# Fitting a minibinder to a Laroyevirus AIG2-like protein

A surface that mixes aromatic rings, small polar groups and charges of both signs poses an awkward chemical problem. A binder has to cover the greasy parts while compensating any polar group it takes away from water. Here that surface belongs to a gamma-glutamylcyclotransferase AIG2-like domain-containing protein from Laroyevirus, and its partner is a 94-residue minibinder.

Target sequence: MTEPKFIPVFTYGTLREGQYNAKMLAGGVESAFDATVKGFTLYANTSDSYPYLVKDETATEPVKGTLYLLNADHPAFLKADRMELGAGYNREIIKVDVTDKRGEVHEIDAICWTWNRPQWLGARIPDGDWIAYAETHSPVFFRANSRNWK

Starting binder: MDERLEKIADEVLELLKDYKIEKVRKIQESLSQDELLRLFRIILKRFGVEEEAKEFLKRKGMSEEEAAMKIIEFATAILAYYAGDEGEEFYLPG

Here is the predicted structure of the unmutated complex.
């Protein structure tokens, strides 16, 4: 039996479901699931505008994200990959815990863009939750009265 | 008027739109701290966000001088915010 080809991708920041940049992946998403990863810590960049996922074997909190199954024939993965590699992230395969549509948790391998340049790290993001952090810290919010989302 | 720094701002913003971070880092390394501060202020003025940036930096306990040393991260955030608002495709990394 042949199976459909897809690319599992874990996102923890600007590409998470419900974030503005998630539209970069539009048209390429076959499925999206809540997911977490262990053994990493989130940091903000200096401007609080995007996060870094940093390996940390001492981390006690999982990092929250979205696991996407991207259509392997759609350009969404290559577009996201170009952005993340261009920005200085590293592509690697990590183990993520995924909650499926029935609420059952599975461990799978997924592609993730991680960070290993400590000189760029800003504040540690509590609870592994970029969305919660960004709502009160991100500079995008201080420009809300201009033209964002219009 | 600092015509040189205005041209550098053009170049930095264009390179950031193309995700060419290492080229921007080399430009940053070629500038003195005073020149970086002036460049940072030029970028803030172009997007009309001087007061918003002042308020953000006050909340962070960060000087403009410190922020200018991280100009890439601030300019990237500004571009992502206004490029999307203007219908251009530029996405924040991470």
């Amino acid at each position: 039996m042949t199976e459909p080809k897809f690319i599992p991708v874990f996102t923890y920041g600007t590409l998470r479901e419900g974030q503005y940049n998630a539209k970069m992946l539009a048209g390429g998403v076959e499925s999206a699931f809540d997911a977490t990863v262990k053994g990493f810590t989130l940091y903000a960049n200096t401007s609080d505008s995007y996060p870094y996922l940093v390996k940390d074997e001492t981390a006690t909190e999982p990092v929250k994200g979205t696991l996407y199954l991207l259509n392997a024939d759609h350009p969404a993965f290559l577009k996201a990959d170009r952005m993340e590699l261009g920005a200085g992230y590293n592509r690697e395969i990590i183990k993520v815990d995924v909650t499926d549509k029935r609420g059952e948790v599975h461990e799978i391998d997924a592609i993730c863009w991680t960070w290993n340049r400590p000189q760029w790290l800003g504040a540690r993001i509590p609870d592994g939750d970029w969305i919660a952090y960004a709502e009160t810290h991100s500079p995008v919010f201080f420009r809300a009265n201009s033209r964002n989302w219009k | 008027m600092d015509e040189r720094l205005e041209k550098i701002a053009d170049e930095v913003l264009e390179l950031l739109k193309d995700y060419k971070i290492e080229k921007v880092r080399k430009i940053q390394e070629s500038l003195s701290q005073d020149e970086l501060l002036r460049l940072f202020r030029i970028i803030l003025k172009r997007f009309g966000v001087e007061e918003e940036a002042k308020e953000f930096l006050k909340r962070k306990g960060m000087s403009e001088e410190e922020a200018a040393m991280k100009i890439i991260e601030f300019a990237t955030a500004i571009l992502a915010y206004y490029a999307g608002d203007e219908g251009e495709e530029f996405y924040l990394p991470g």

Every structure and outcome below is computed rather than measured. Each design changes the binder and is compared with the reference, the best design so far, which at first is the starting sequence.

## 1. Positions 70 and 91

Modeling suggests that, with K to N at position 70 and Y to L at position 91, the binder retains its affinity. N70 hydrogen-bonds to target T46, giving up lysine's contacts with target Q119 and W120. In the binder's tail, L91 leaves target N21, K23 and M24 for M83. The binder shifts its seat without a net benefit, so the reference stays.

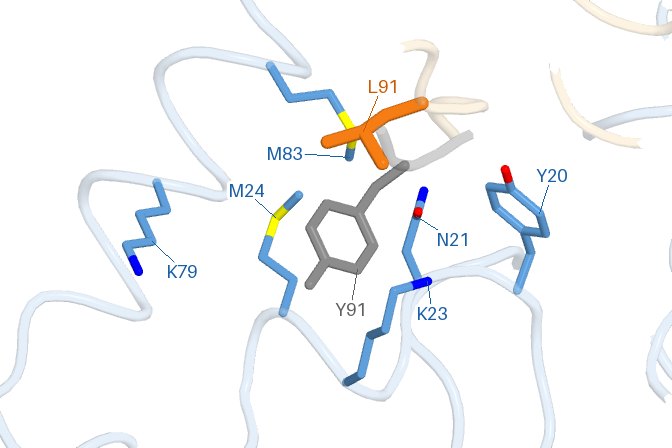
Y to L at position 91 near target N21, K23, M24 and M83, with the old side chain gray, the new one orange and target residues blue. Here and below, any dashes link polar atoms that lie close in one sampled model; the text follows the consensus of the predictions, so the two can differ.

## 2. Positions 52 and 81

The predicted outcome of E to I at position 52 and Y to E at position 81 is a large loss of binding. E52 only grazes target N145, whereas Y81 rests on target R143 and hydrogen-bonds to the backbone of R143 and A144. Losing the tyrosine is the likelier cause, but the changes come together and the variant cannot be placed reliably.

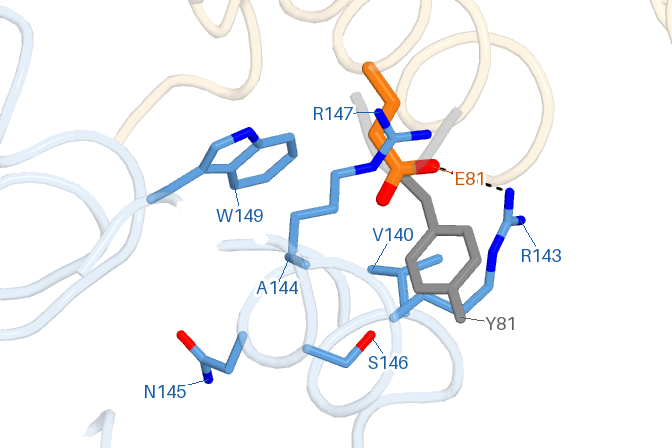
Y to E at position 81, with target R143, A144 and W149.

## 3. Positions 45 and 74

Carrying K to S at position 45 and F to Y at position 74, the modeled complex appears less stable than the reference. Position 45 makes no lasting target contact either way. F74 lies against target T46 and S47, and tyrosine keeps S47 while hydrogen-bonding to the T46 backbone. These contacts do not readily explain the loss.

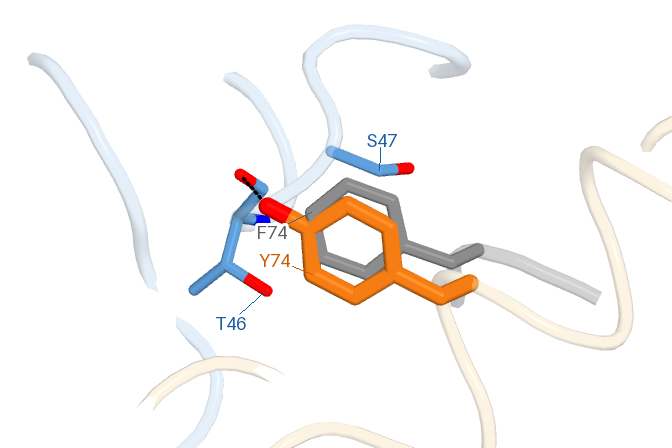
F to Y at position 74, beside target T46 and S47.

## 4. Position 77

With A to D at position 77, the binder's hold is expected to loosen sharply. A77, on helix 5, just brushes target S47 and S49, and the aspartate variant finds no convincing bound arrangement. There is probably too little room or water here for a carboxylate.

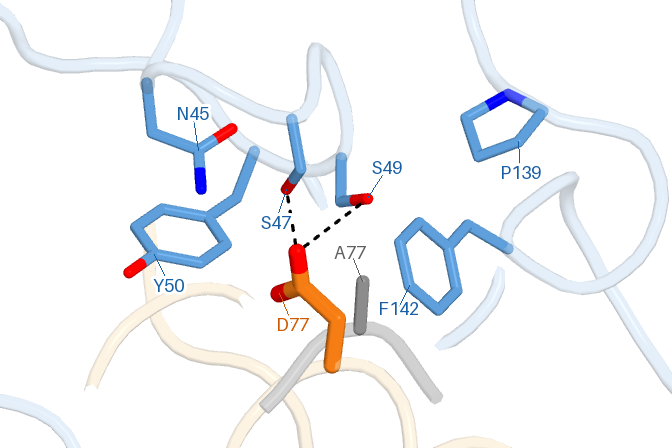
A to D at position 77, among target S47, S49, Y50 and F142.

## 5. Positions 60 and 78

For K to N at position 60 and I to Q at position 78, the predicted call is reduced binding. K60 forms a salt bridge with target D48, which neutral asparagine cannot replace. I78 has no persistent target contact, though a polar substitute might disturb the binder's own packing. The variant's placement is uncertain, and either change could be responsible.

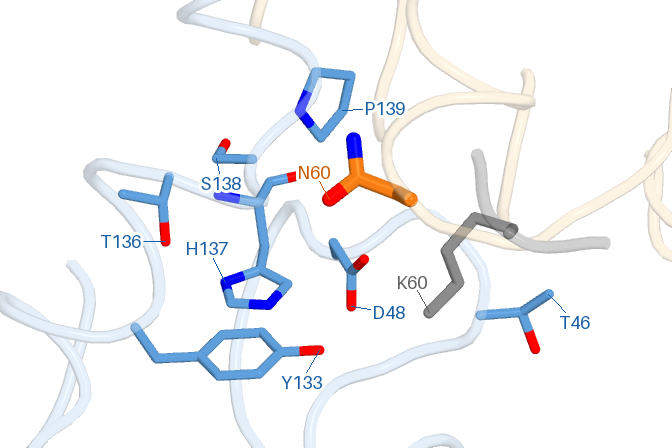
K to N at position 60, laid onto the earlier design's pose near target D48 and H137.

## 6. Positions 52 and 94

Modeling suggests that, with E to S at position 52 and G to H at position 94, the binder loses much of its affinity. E52 is peripheral, but the terminal G94 uses its backbone to hydrogen-bond with target T14 and E84. A bulky ring may make that end harder to seat, although there is no dependable structure to confirm it.

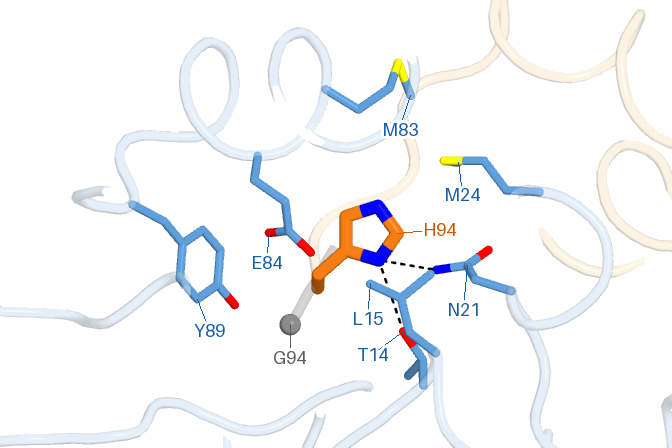
G to H at position 94, with target T14, E84 and Y89.

## 7. Position 19

The computed outcome of Y to R at position 19 is a large loss of binding. Y19 sits in a loop and covers target R82, M83 and G86. With arginine, no clear binding mode emerges. Plausibly the change both removes useful aromatic packing and sets a positive charge against target R82.

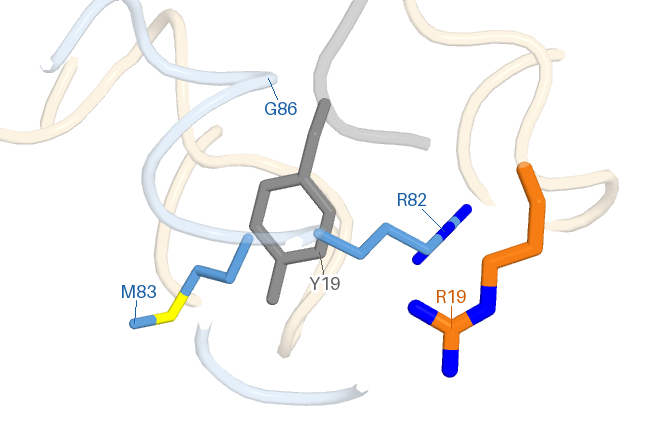
Y to R at position 19, laid onto the earlier design's pose beside target R82, M83 and G86.

## 8. Positions 84 and 85

Carrying G to R at position 84 and D to Q at position 85, the modeled complex appears more stable. On helix 5, R84 leans on target Y20, which glycine scarcely reaches, while Q85 drops aspartate's faint contact with target W149. Binder Y91 also meets target Y20, and binder I21 gains a backbone hydrogen bond to target G86. Covering the Y20 ring may be the benefit, though neither change is tested alone. Both enter the reference.

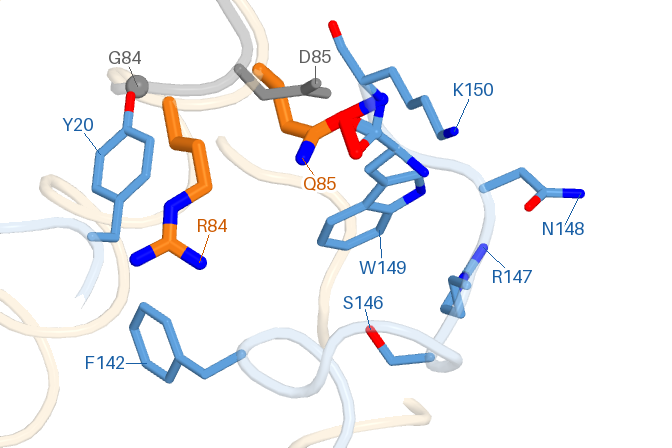
G to R at position 84 and D to Q at position 85, with target Y20 and W149.

## 9. Position 25

Given R to E at position 25, the binder's hold is expected to tighten. On helix 2, R25 sits close to target R117, positive against positive. Glutamate forms a salt bridge there and still touches target W120. Turning repulsion into attraction likely explains the gain, even though binder E22 gives up its own bridge to R117. E25 is carried forward.

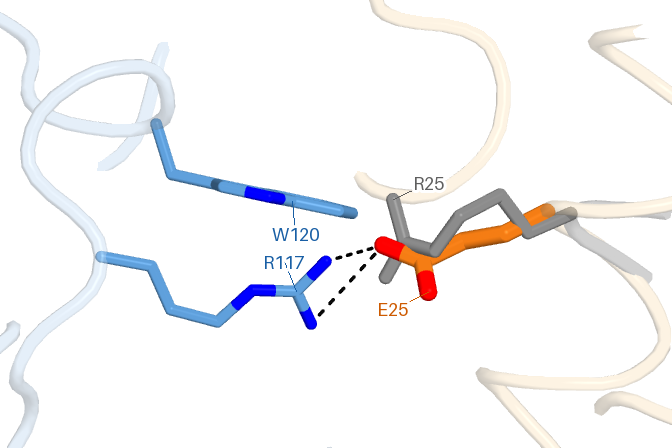
R to E at position 25, beside target R117 and W120.

## 10. Positions 85 and 94

For Q to L at position 85 and G to H at position 94, the prediction is reduced binding. Neither residue at 85 engages the target steadily. H94 adds contacts with target T11, Y12, Y89 and W113, but binder L92 loses its backbone hydrogen bond to target T14. The extra bulk may be unsettling the tail.

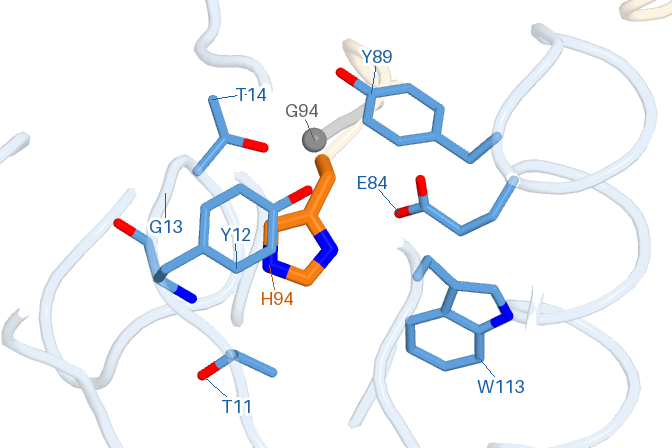
G to H at position 94, among target Y12, T14, E84, Y89 and W113.

## 11. Positions 18 and 93

Modeling suggests that, with D to Q at position 18 and P to H at position 93, the binder loses affinity. Position 18 gives up a marginal contact with target R82. H93 keeps proline's packing against target Y50, A87 and Y89 and adds M83, but binder T76 leaves target Y50 and binder I21 leaves target W120. Proline's compact, rigid ring may suit the tail better.

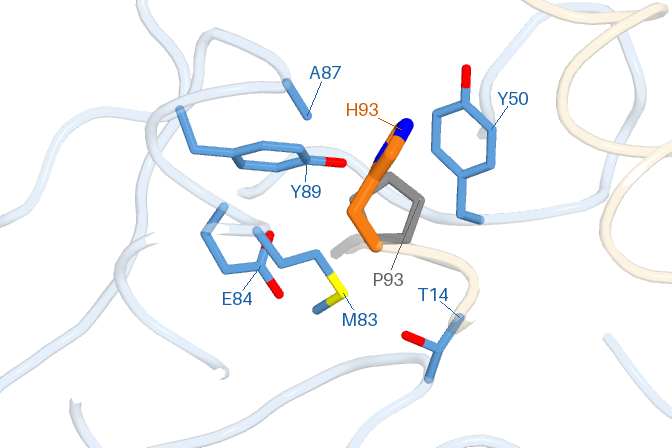
P to H at position 93, with target Y50, M83, A87 and Y89.

## 12. Position 70

The predicted outcome of K to H at position 70 is no real change in binding. Histidine stays against target T46 and hydrogen-bonds to it, replacing lysine's bond to the target's Q119 backbone. As in design 1, the trade seems even, and the reference keeps K70.

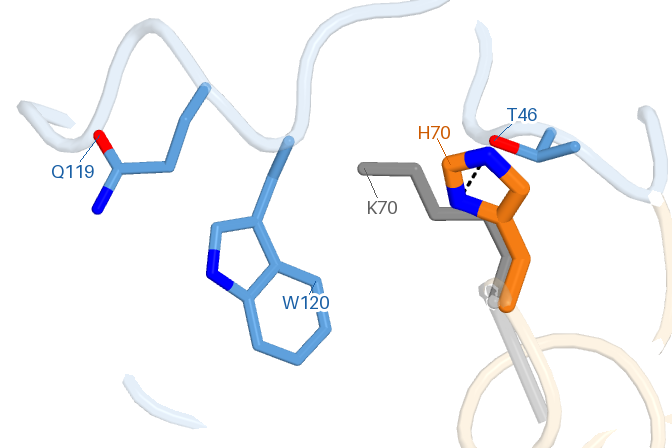
K to H at position 70, near target T46, Q119 and W120.

## 13. Positions 25 and 73

Carrying E to A at position 25 and E to W at position 73, the modeled complex appears far less stable. A25 loses both target R117 and W120. On helix 5, E73 hydrogen-bonds to target T46 and Y52, whereas tryptophan only rests against target Y50 and W120. Polar links disappear at both positions, so the cost may be shared.

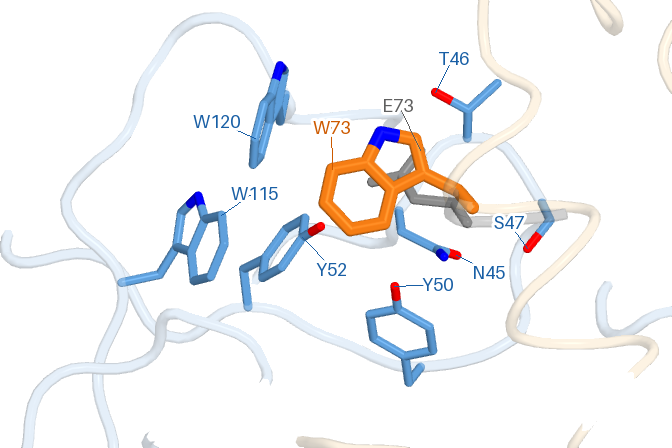
E to W at position 73, with target T46, Y50, Y52 and W120.

## 14. Positions 53 and 73

With A to Y at position 53 and E to R at position 73, the hold is expected to loosen. Position 53 loses only a glancing contact with target F141. R73 still meets target N45 and W120 but drops the hydrogen bonds to T46 and Y52, and binder M62 and F74 also leave target T46. Arginine is long and a poor hydrogen-bond acceptor, which may make it a bad fit.

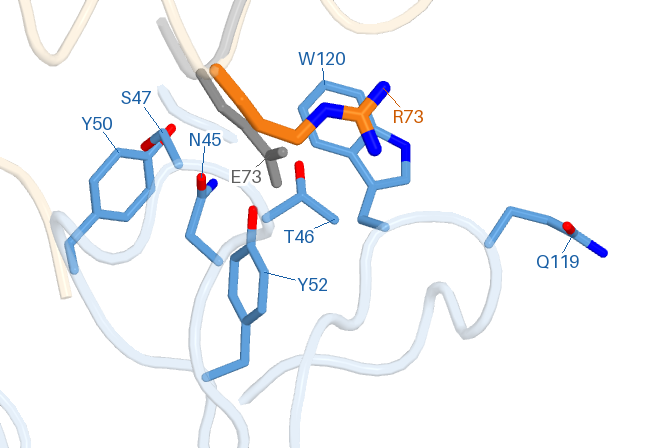
E to R at position 73, with target N45, T46, Y52 and W120.

## 15. Positions 73 and 93

For E to T at position 73 and P to V at position 93, the predicted call is greatly reduced binding. T73 also lacks the bonds to target T46 and Y52, presumably because it is too short. V93 preserves proline's contacts and adds target M83, but binder T76 again leaves target Y50. Either change could contribute.

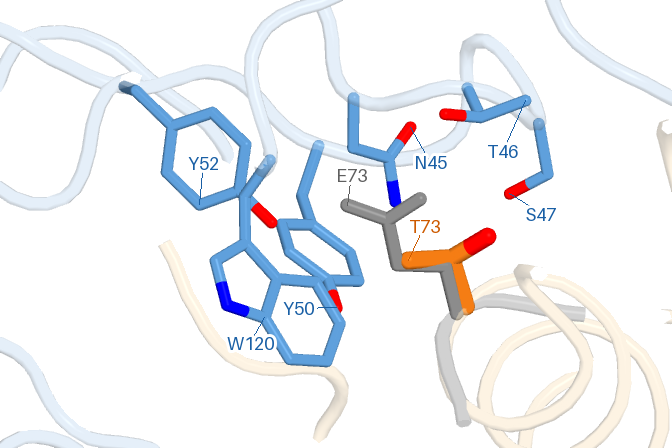
E to T at position 73, near target N45, T46, Y52 and W120.

## 16. Positions 21 and 73

Modeling suggests that, with I to F at position 21 and E to Q at position 73, the binder gains affinity. F21 stays on target G86 and A87 but loses W120. Q73 keeps the bonds to target T46 and Y52 and adds one to the W120 backbone. Glutamine has glutamate's reach and can donate hydrogen bonds as well as accept them, a plausible advantage that this pairing cannot isolate. Both changes join the reference.

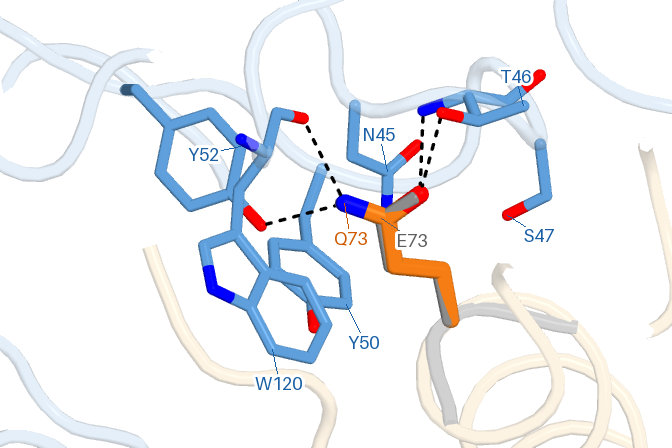
E to Q at position 73, among target N45, T46, Y52 and W120.

## 17. Positions 21 and 85

The computed outcome of F to N at position 21 and Q to D at position 85 is essentially unchanged binding. N21 keeps the packing on target G86 and A87 and the backbone bond to G86, suggesting that a ring is optional. Position 85 trades target W149 for a light touch on R147. The reference stands.

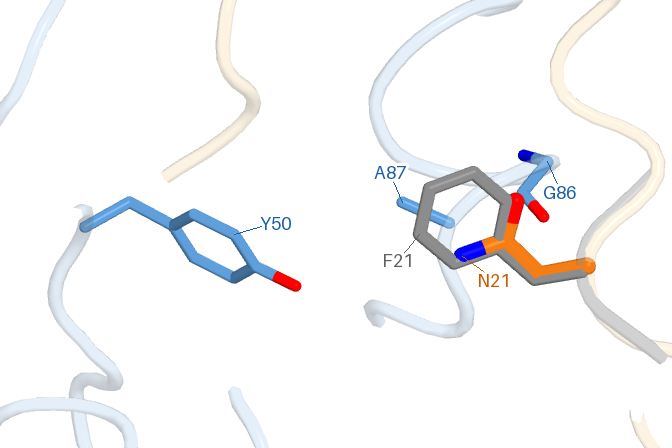
F to N at position 21, beside target Y50, G86 and A87.

## 18. Positions 78 and 86

Carrying I to M at position 78 and E to M at position 86, the modeled complex appears as stable as the reference. I78 now rests on target F141, and methionine extends that contact to F142. M86 loses a fleeting approach to target K150. The added packing brings no evident gain, and neither change is kept.

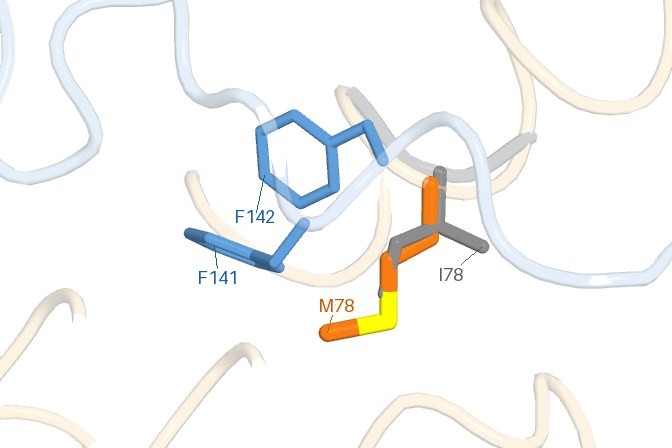
I to M at position 78, against target F141 and F142.

## What this target wants

The best is design 16, predicted to bind far better than the start. It carries F21, E25, Q73, R84 and Q85.

Final binder: MDERLEKIADEVLELLKDYKFEKVEKIQESLSQDELLRLFRIILKRFGVEEEAKEFLKRKGMSEEEAAMKIIQFATAILAYYARQEGEEFYLPG

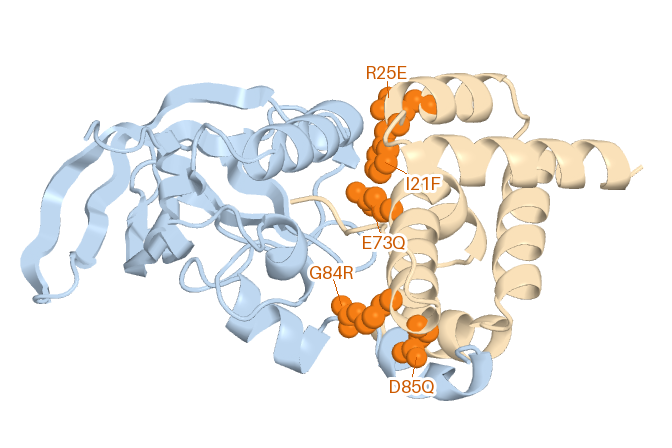
The whole final complex, with the target pale blue, the binder pale orange and side chains that differ from the start as orange spheres.

The predictions favor glutamine, or else glutamate, at binder position 73, where it can hydrogen-bond with target T46 and Y52. They also favor complementary charges, most clearly E25 facing target R117 and, less certainly, K60 facing target D48.

For packing, they favor an aromatic Y19 over target M83 and G86, and a small residue at 77. Paired changes lend more tentative support to F74, Y81, a long R84 against target Y20, and a compact P93 and G94 whose backbones bond to target T14. Binder positions 21 and 70 appear more forgiving.

The clearest things to avoid are arginine at 19 or 25 and aspartate at 77. Designs that enlarge the tail's last residues or break the hydrogen bonds at 73 also fare worse in the predictions, even when they add contacts elsewhere.